Scientist: The target is the putative pre-16S rRNA nuclease from Lactobacillus acidophilus.

Target sequence: MRLLGLDVGSKTVGVAISDELGITAQKLETIQIDETKYNFGMRPLKKLVRQYDVDGFVLGLPKNMDGTSGNSVARSKAYGKRLEEKFNLPVYYSDERLTTIESRRVLIEDAGMHDRKKRKQVIDQMAAVLILQNYLDLHRKD

Starting nanobody, numbered sequentially along its chain: QVQLVETGGGLVQPGGSLRLSCTASGFPLIYFQNTWYRQAPGKQRELVAVIRPLSDSTNYTDSVRGRFTISRDNTKNMVYLQMNSLKPEDTAVYYCNVQLPDSWGQGTQVTVSS

Structure prediction before any mutation:
């Protein structure tokens, strides 16, 4: 069962892919989008779904659940509905407040990536991987 | 900045064993998920084995389960893949990967042939 993990932003969608056994996530690409032109990246996603025989999607729910970033959660859920309608595939959600995601961010800092700007760029570029890996870890059957 | 090095590949007869090694300078592997992948000519790269950060928790693709063992030596900063009962189907280039920041080695060839 092969899944795409998606980090939905205002200008981009980060894409990660799982192996066929759902064990590990890897970065795949970043899709450019433009909400003002109604471009939500569905053509590139359709190509990926066909190329890799994708069985479903995993979207992140933003960490901040105190109401100060409710627009980010709404964006992710709206994007999920578009995916369901376009692809007729299941969409799952991963709560980004889970400690696994935060532990990985701390590990990157502790492992000696000393350039703060470089660390932030790696974390931002790998957000889809973290979202997907967290989902796989929580739903893994040993 | 992160450089991974695989060693230990070679030619072996069916039923034989090999031990692959993966290391990185200045990069403590214990803090990161380390994965062995393999790619045979004309095929997609496939997962072989994974070891979780900070633990001995491991997982394997079904075709190697019970024959291959991934392990980590934190004092030497090495991750290993012990491959036993090798079959011709195991012939591939084997890659060591660190998931974050998504770093790969150059690969080591394993050939299982009479």
């Amino acid at each position: 069962m092969r899944l795409l993990g998606l980090d939905v932003g205002s200008k981009t969608v980060g894409v990660a892919i799982s192996d066929e056994l759902g064990i590990t996530a890897q970065k795949l690409e970043t899709i450019q989008i433009d909400e003002t032109k109604y471009n939500f990246g569905m053509r590139p996603l359709k190509k990926l779904v066909r190329q890799y025989d994708v069985d479903g999607f995993v979207l992140g729910l933003p960490k901040n659940m105190d109401g100060t970033s409710g627009n980010s959660v709404a964006r992710s859920k709206a994007y999920g509905k578009r995916l369901e309608e376009k692809f007729n595939l299941p969409v799952y959600y991963s709560d980004e407040r889970l400690t696994t995601i935060e532990s990985r961010r701390v590990l990157i800092e502790d492992a000696g990536m000393h350039d703060r700007k470089k660390r932030k760029q790696v974390i931002d570029q790998m957000a889809a991987v973290l979202i997907l890996q967290n989902y796989l870890d929580l739903h893994r059957k040993d | 900045q992160v450089q991974l090095v695989e060693t230990g590949g070679g030619l072996v007869q069916p039923g034989g064993s090999l031990r692959l090694s993966c290391t990185a300078s200045g990069f403590p592997l214990i803090y990161f998920q380390n994965t062995w992948y393999r790619q045979a000519p004309g095929k997609q790269r496939e997962l072989v084995a994974v070891i979780r950060p900070l633990s001995d928790s491991t997982n394997y693709t079904d075709s190697v389960r019970g024959r291959f063992t991934i392990s980590r030596d934190n004092t030497k900063n090495m991750v290993y893949l012990q491959m036993n009962s090798l079959k011709p189907e195991d012939t591939a280039v084997y890659y060591c990967n660190v998931q974050l920041p998504d770093s790969w080695g150059q690969g080591t060839q394993v050939t299982v042939s009479s």

Colleague: Structures and outcomes alike are computed, so each effect comes from comparing predicted interfaces rather than from measurement.

Scientist: The first trial is Leu100→Glu in the binder's CDR3, where leucine rests against the target's Met126 and Leu130. What happens?

Colleague: It is predicted to impair binding severely, so the starting design remains the parent sequence. The variant has no reliable pose, but placing a charge against a hydrophobic surface is a likely cost.

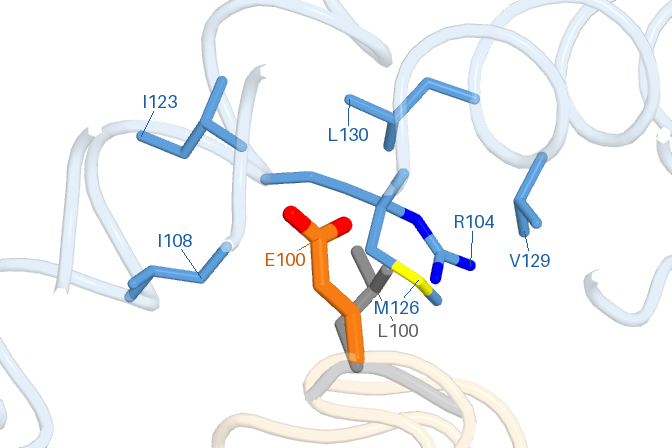
Leu100→Glu laid onto the parent's pose near target Met126 and Leu130, with the old side chain gray, the new one orange and target residues blue. Dashes in these pictures mark polar contacts in a single prediction; the text follows the consensus of the predictions, so the two can differ.

Scientist: What about Leu100→Phe at that same contact, with Ser55→Lys, where the binder's serine has no consistent partner?

Colleague: The pair is predicted to impair binding and is dropped. With no dependable pose, the contacts cannot say which replacement is responsible.

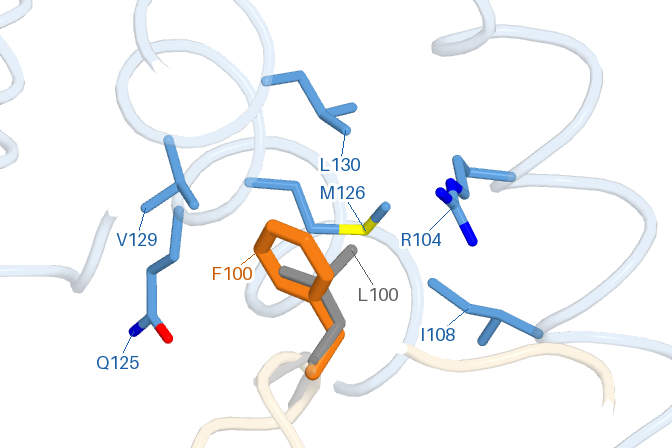
Leu100→Phe with target Met126, Val129 and Leu130.

Scientist: And Leu100→Asp with Phe27→Gln? The binder's Phe27, in CDR1, makes no lasting target contact.

Colleague: This too is predicted to impair binding, and the parent sequence stands. The pose is again uncertain. Aspartate may suit the greasy patch as poorly as glutamate, though Gln27 could contribute.

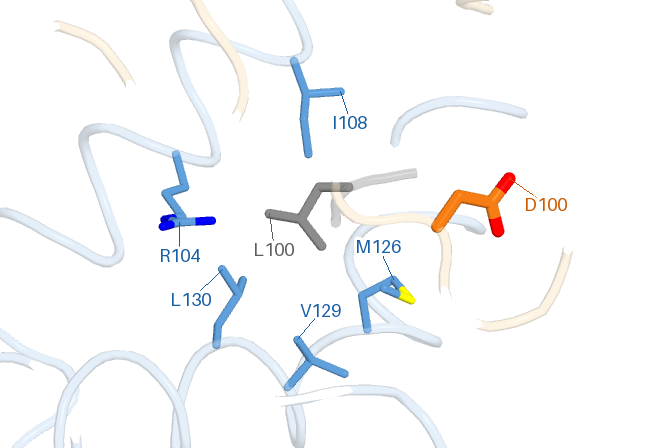
Leu100→Asp laid onto the parent's pose near target Met126 and Leu130.

Scientist: Next come Ser57→Asp in CDR2 and Asp102→Gly in CDR3. The serine grazes the target's Arg140, and the aspartate lies against its Met126.

Colleague: Together they are predicted to improve binding, and both enter the parent sequence. Asp57 forms a salt bridge with Arg140, Gly102 only brushes Met126, and the binder's Tyr31 gains contact with target Asp110. Either the new charge pair or the removal of an acid beside methionine could help.

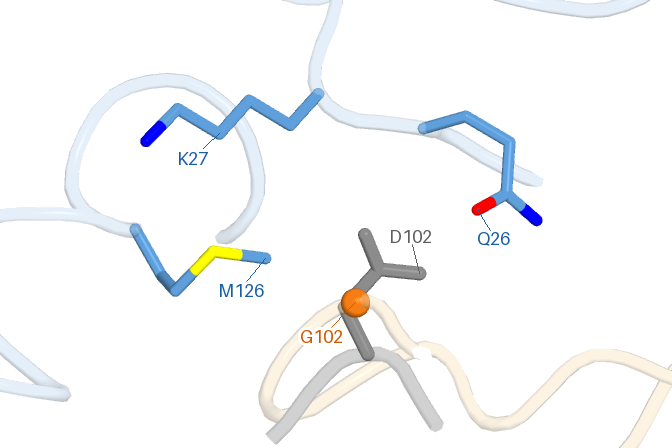
Asp102→Gly with target Gln26, Lys27 and Met126.

Scientist: Suppose Leu100→Phe is paired with Pro101→Ser. Leucine still meets the target's Met126 and Leu130, while proline skims its Val122 and Met126.

Colleague: The combination is predicted to improve binding, and both are kept. Phe100 lies against Val122 and Met126, and Ser101 hydrogen-bonds through its backbone to target Gln26, although the Asp57 salt bridge disappears. Replacing proline frees a backbone NH and may let the loop seat the ring. Phenylalanine fared differently alongside Lys55, so its context seems to matter.

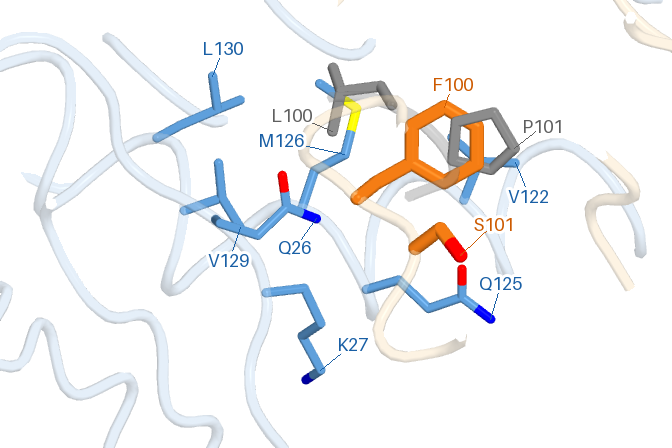
Leu100→Phe and Pro101→Ser with target Gln26, Val122 and Met126.

Scientist: How about Gln99→Glu alone? This CDR3 glutamine hydrogen-bonds to the target's Gln133 and Ala25 backbone, touches Val129, and uses its own backbone to hold Gln26 and Lys27.

Colleague: That replacement is predicted to improve binding and joins the parent sequence. Glu99 gives up the Ala25 and Gln133 bonds, keeps the rest, and adds a salt bridge to target Arg104 and contact with Met126. CDR1 also shifts, with the binder's Tyr31 gaining a backbone hydrogen bond to Arg104. The acid probably works here because it finds a positive partner.

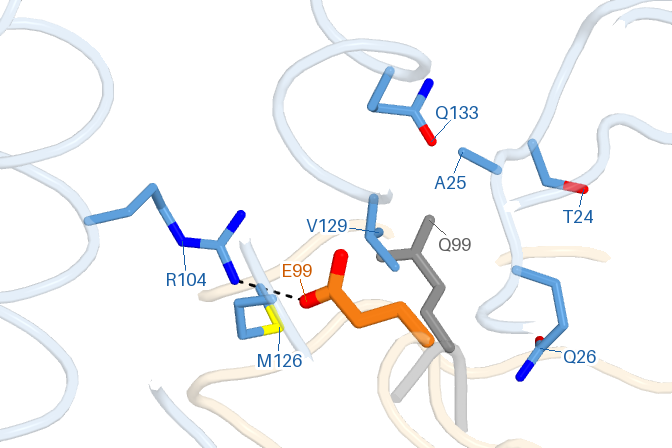
Gln99→Glu with target Gln26, Arg104, Val129 and Gln133.

Scientist: In CDR2, what do Pro53→Val and Leu54→Asn do? Proline just reaches the target's Arg104, and leucine leans on its Leu107.

Colleague: They are predicted to leave binding about the same, and neither is adopted. Val53 stays at the margin, Asn54 loses Leu107, and several binder contacts with target Thr24 fade. The binder's Gln44 gains a hydrogen bond to the backbone of target Gln51. That may compensate, or the leucine contact may matter little.

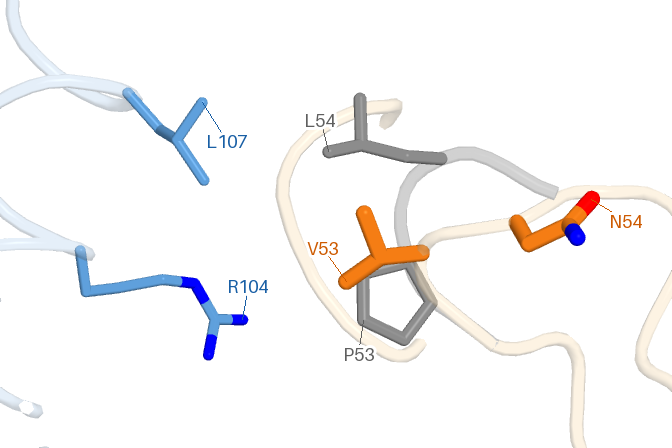
Pro53→Val and Leu54→Asn with target Arg104 and Leu107.

Scientist: Then take Arg52→Gln with Gly102→Ala. The arginine forms a salt bridge with target Asp137 and hydrogen-bonds to the Ile23 backbone, while glycine lightly touches target Lys27 and Leu28.

Colleague: Predicted binding is essentially unchanged, so the parent sequence stays. Gln52 loses both interactions, Ala102 settles against Lys27, and the bond from binder Gln44 to target Gln51 appears again. The salt bridge seems dispensable, unless these gains mask its loss.

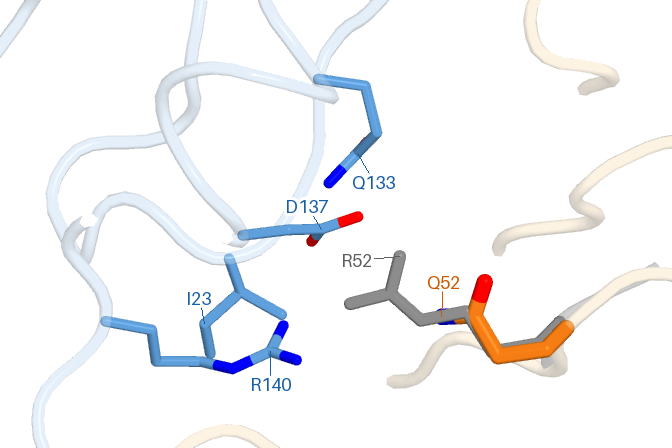
Arg52→Gln with target Ile23 and Asp137.

Scientist: What of Pro53→Thr and Phe100→Met? The proline is still at the edge of target Arg104, and the ring covers target Val122 and Met126.

Colleague: These are predicted to impair binding greatly and are discarded. Thr53 only grazes Arg104 and Leu107, and Met100 keeps Met126 but loses Val122. Backbone hydrogen bonds from binder Tyr31 to Arg104 and from binder Glu99 to target Gln26 also go. A flexible chain may brace the loop less well than a ring, but threonine could share the blame.

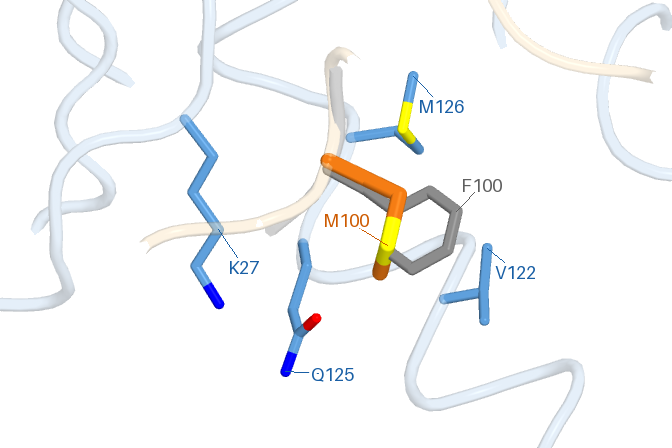
Phe100→Met with target Val122 and Met126.

Scientist: Now Asn97→His and Ser101→Leu in CDR3. Both old residues meet the target's Gln26, asparagine by packing and serine through a backbone hydrogen bond.

Colleague: The trial is predicted to impair binding sharply, and neither is retained. His97 hardly reaches Gln26, and Leu101 trades its bond for a glancing contact with target Val122. The binder's Val98 and Glu99 also lose their backbone bonds to Gln26, suggesting that the added bulk displaces the loop from this strand.

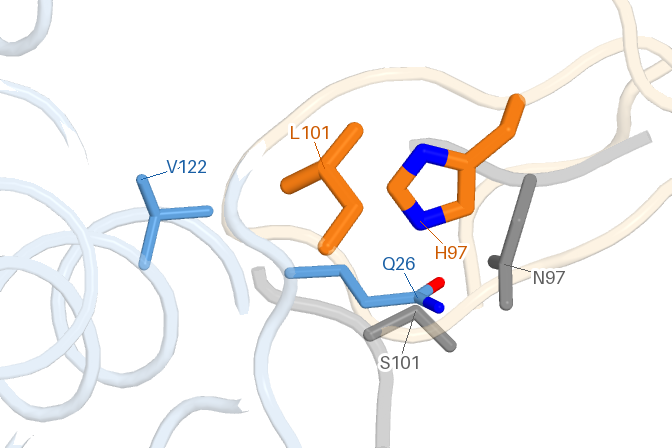
Asn97→His and Ser101→Leu with target Gln26 and Val122.

Scientist: And Asn97→Gln with Phe100→Met, starting from the same contacts with target Gln26, Val122 and Met126?

Colleague: They are predicted to impair binding, leaving the parent sequence in place. Both new residues keep their predecessors' partners, so the contacts do not explain the decline.

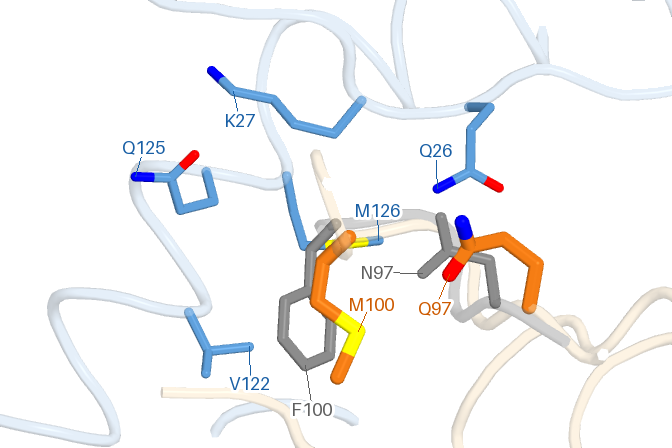
Asn97→Gln and Phe100→Met with target Gln26, Val122 and Met126.

Scientist: Consider Val98→Asn with Phe100→His. Valine's backbone hydrogen-bonds to target Gln26, and phenylalanine sits on Val122 and Met126.

Colleague: The pair is predicted to impair binding heavily and is set aside. Asn98 loses its bond, and binder Tyr31 loses its own to target Arg104. His100 retains both partners, adding target Gln125 and a backbone bond to Lys27. Extra contacts need not mean a better fit: histidine is more polar, and asparagine may support the loop's shape less well than valine.

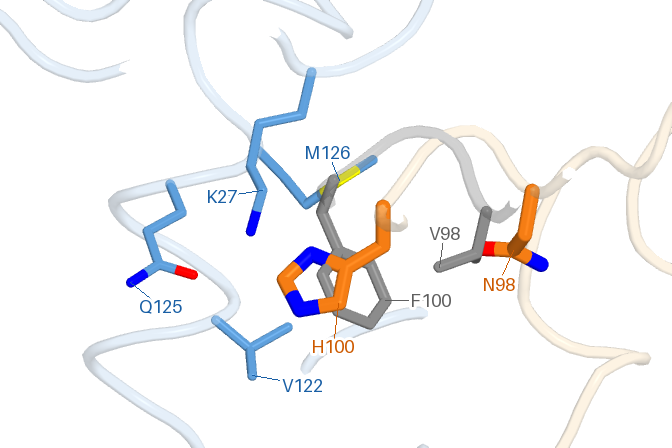
Val98→Asn and Phe100→His with target Lys27, Val122, Gln125 and Met126.

Scientist: What follows from Arg52→Ala and Asn97→Pro? Arginine holds the target's Ile23 and Asp137, and asparagine rests on its Gln26.

Colleague: They are predicted to impair binding drastically, and the parent sequence is unchanged. No trustworthy pose emerges. Losing arginine was tolerated in the Gln52 trial, so suspicion falls on proline distorting the backbone at the base of CDR3, though neither replacement is isolated.

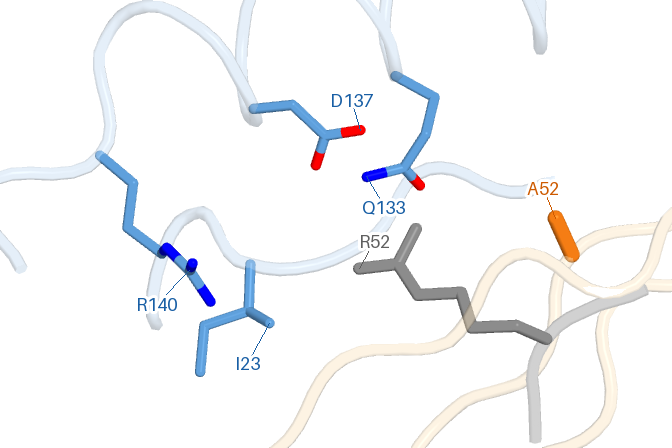
Arg52→Ala with target Ile23 and Asp137.

Scientist: How do Tyr31→Leu and Pro53→Gly fare? The CDR1 tyrosine touches target Ala111 and bonds through its backbone to Arg104, which the proline skims.

Colleague: This variant is predicted to impair binding and is not kept. Leu31 preserves both contacts and adds target Ile108. Gly53 has no stable partner, while binder Leu54 and Thr35 leave target Leu107 and Thr24. Glycine may loosen CDR2, but those contacts also vanished without penalty in the Val53 trial, so the cause is unclear.

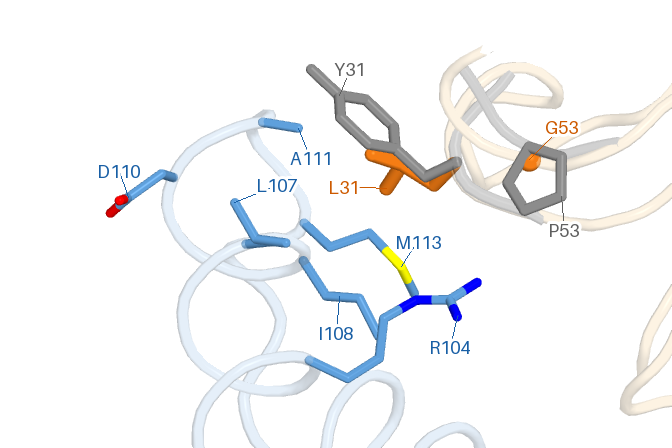
Tyr31→Leu and Pro53→Gly with target Arg104, Leu107, Ile108 and Ala111.

Scientist: What about Phe32→Trp with Phe100→Lys? The CDR1 ring touches target Ile108 and Val122, and the CDR3 ring touches Val122 and Met126.

Colleague: Together they are predicted to impair binding profoundly, and both are rejected. Trp32 meets Ile108 and Met126, while Lys100 only brushes target Lys27 and Met126, so neither covers Val122. Binder Tyr31 and Val98 lose their backbone bonds as well. A charge probably suits this patch poorly, and the larger ring may crowd it.

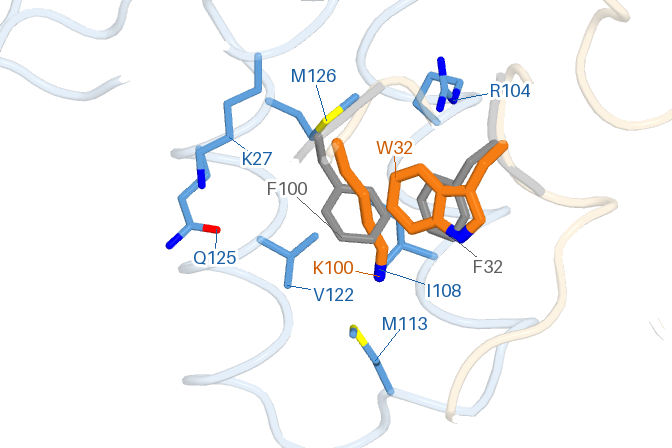
Phe32→Trp and Phe100→Lys with target Lys27, Ile108, Val122 and Met126.

Scientist: Which design comes out best overall?

Colleague: The one carrying Ser57→Asp, Gln99→Glu, Leu100→Phe, Pro101→Ser and Asp102→Gly. It is predicted to improve binding greatly over the start, with a confidently modelled interface.

Its sequence is: QVQLVETGGGLVQPGGSLRLSCTASGFPLIYFQNTWYRQAPGKQRELVAVIRPLSDDTNYTDSVRGRFTISRDNTKNMVYLQMNSLKPEDTAVYYCNVEFSGSWGQGTQVTVSS

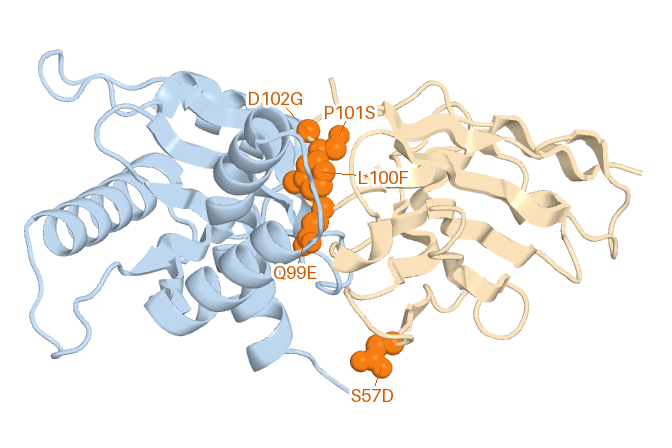
The final complex, with the target pale blue, the binder pale orange and side chains that differ from the start as orange spheres.

Scientist: So what does this target want from a binder?

Colleague: The predictions favor a CDR3 whose backbone, at binder positions 98, 99 and 101, hydrogen-bonds to the target strand at Gln26 and Lys27. Glutamate at 99, paired with target Arg104, is the one gain traced to a single replacement. Phenylalanines at binder positions 32 and 100 cover the hydrophobic helical surface of Ile108, Val122 and Met126, with small residues following at 101 and 102. Binder Leu47 and its neighbors rest on the target's Ile23 and Thr24, while the contacts of binder Arg52 and Leu54 appear more negotiable.

The predictions argue against charge at binder position 100, and more tentatively against methionine or histidine there. They also favor keeping Asn97 and Val98 and avoiding bulk at 101, though that evidence comes from paired replacements.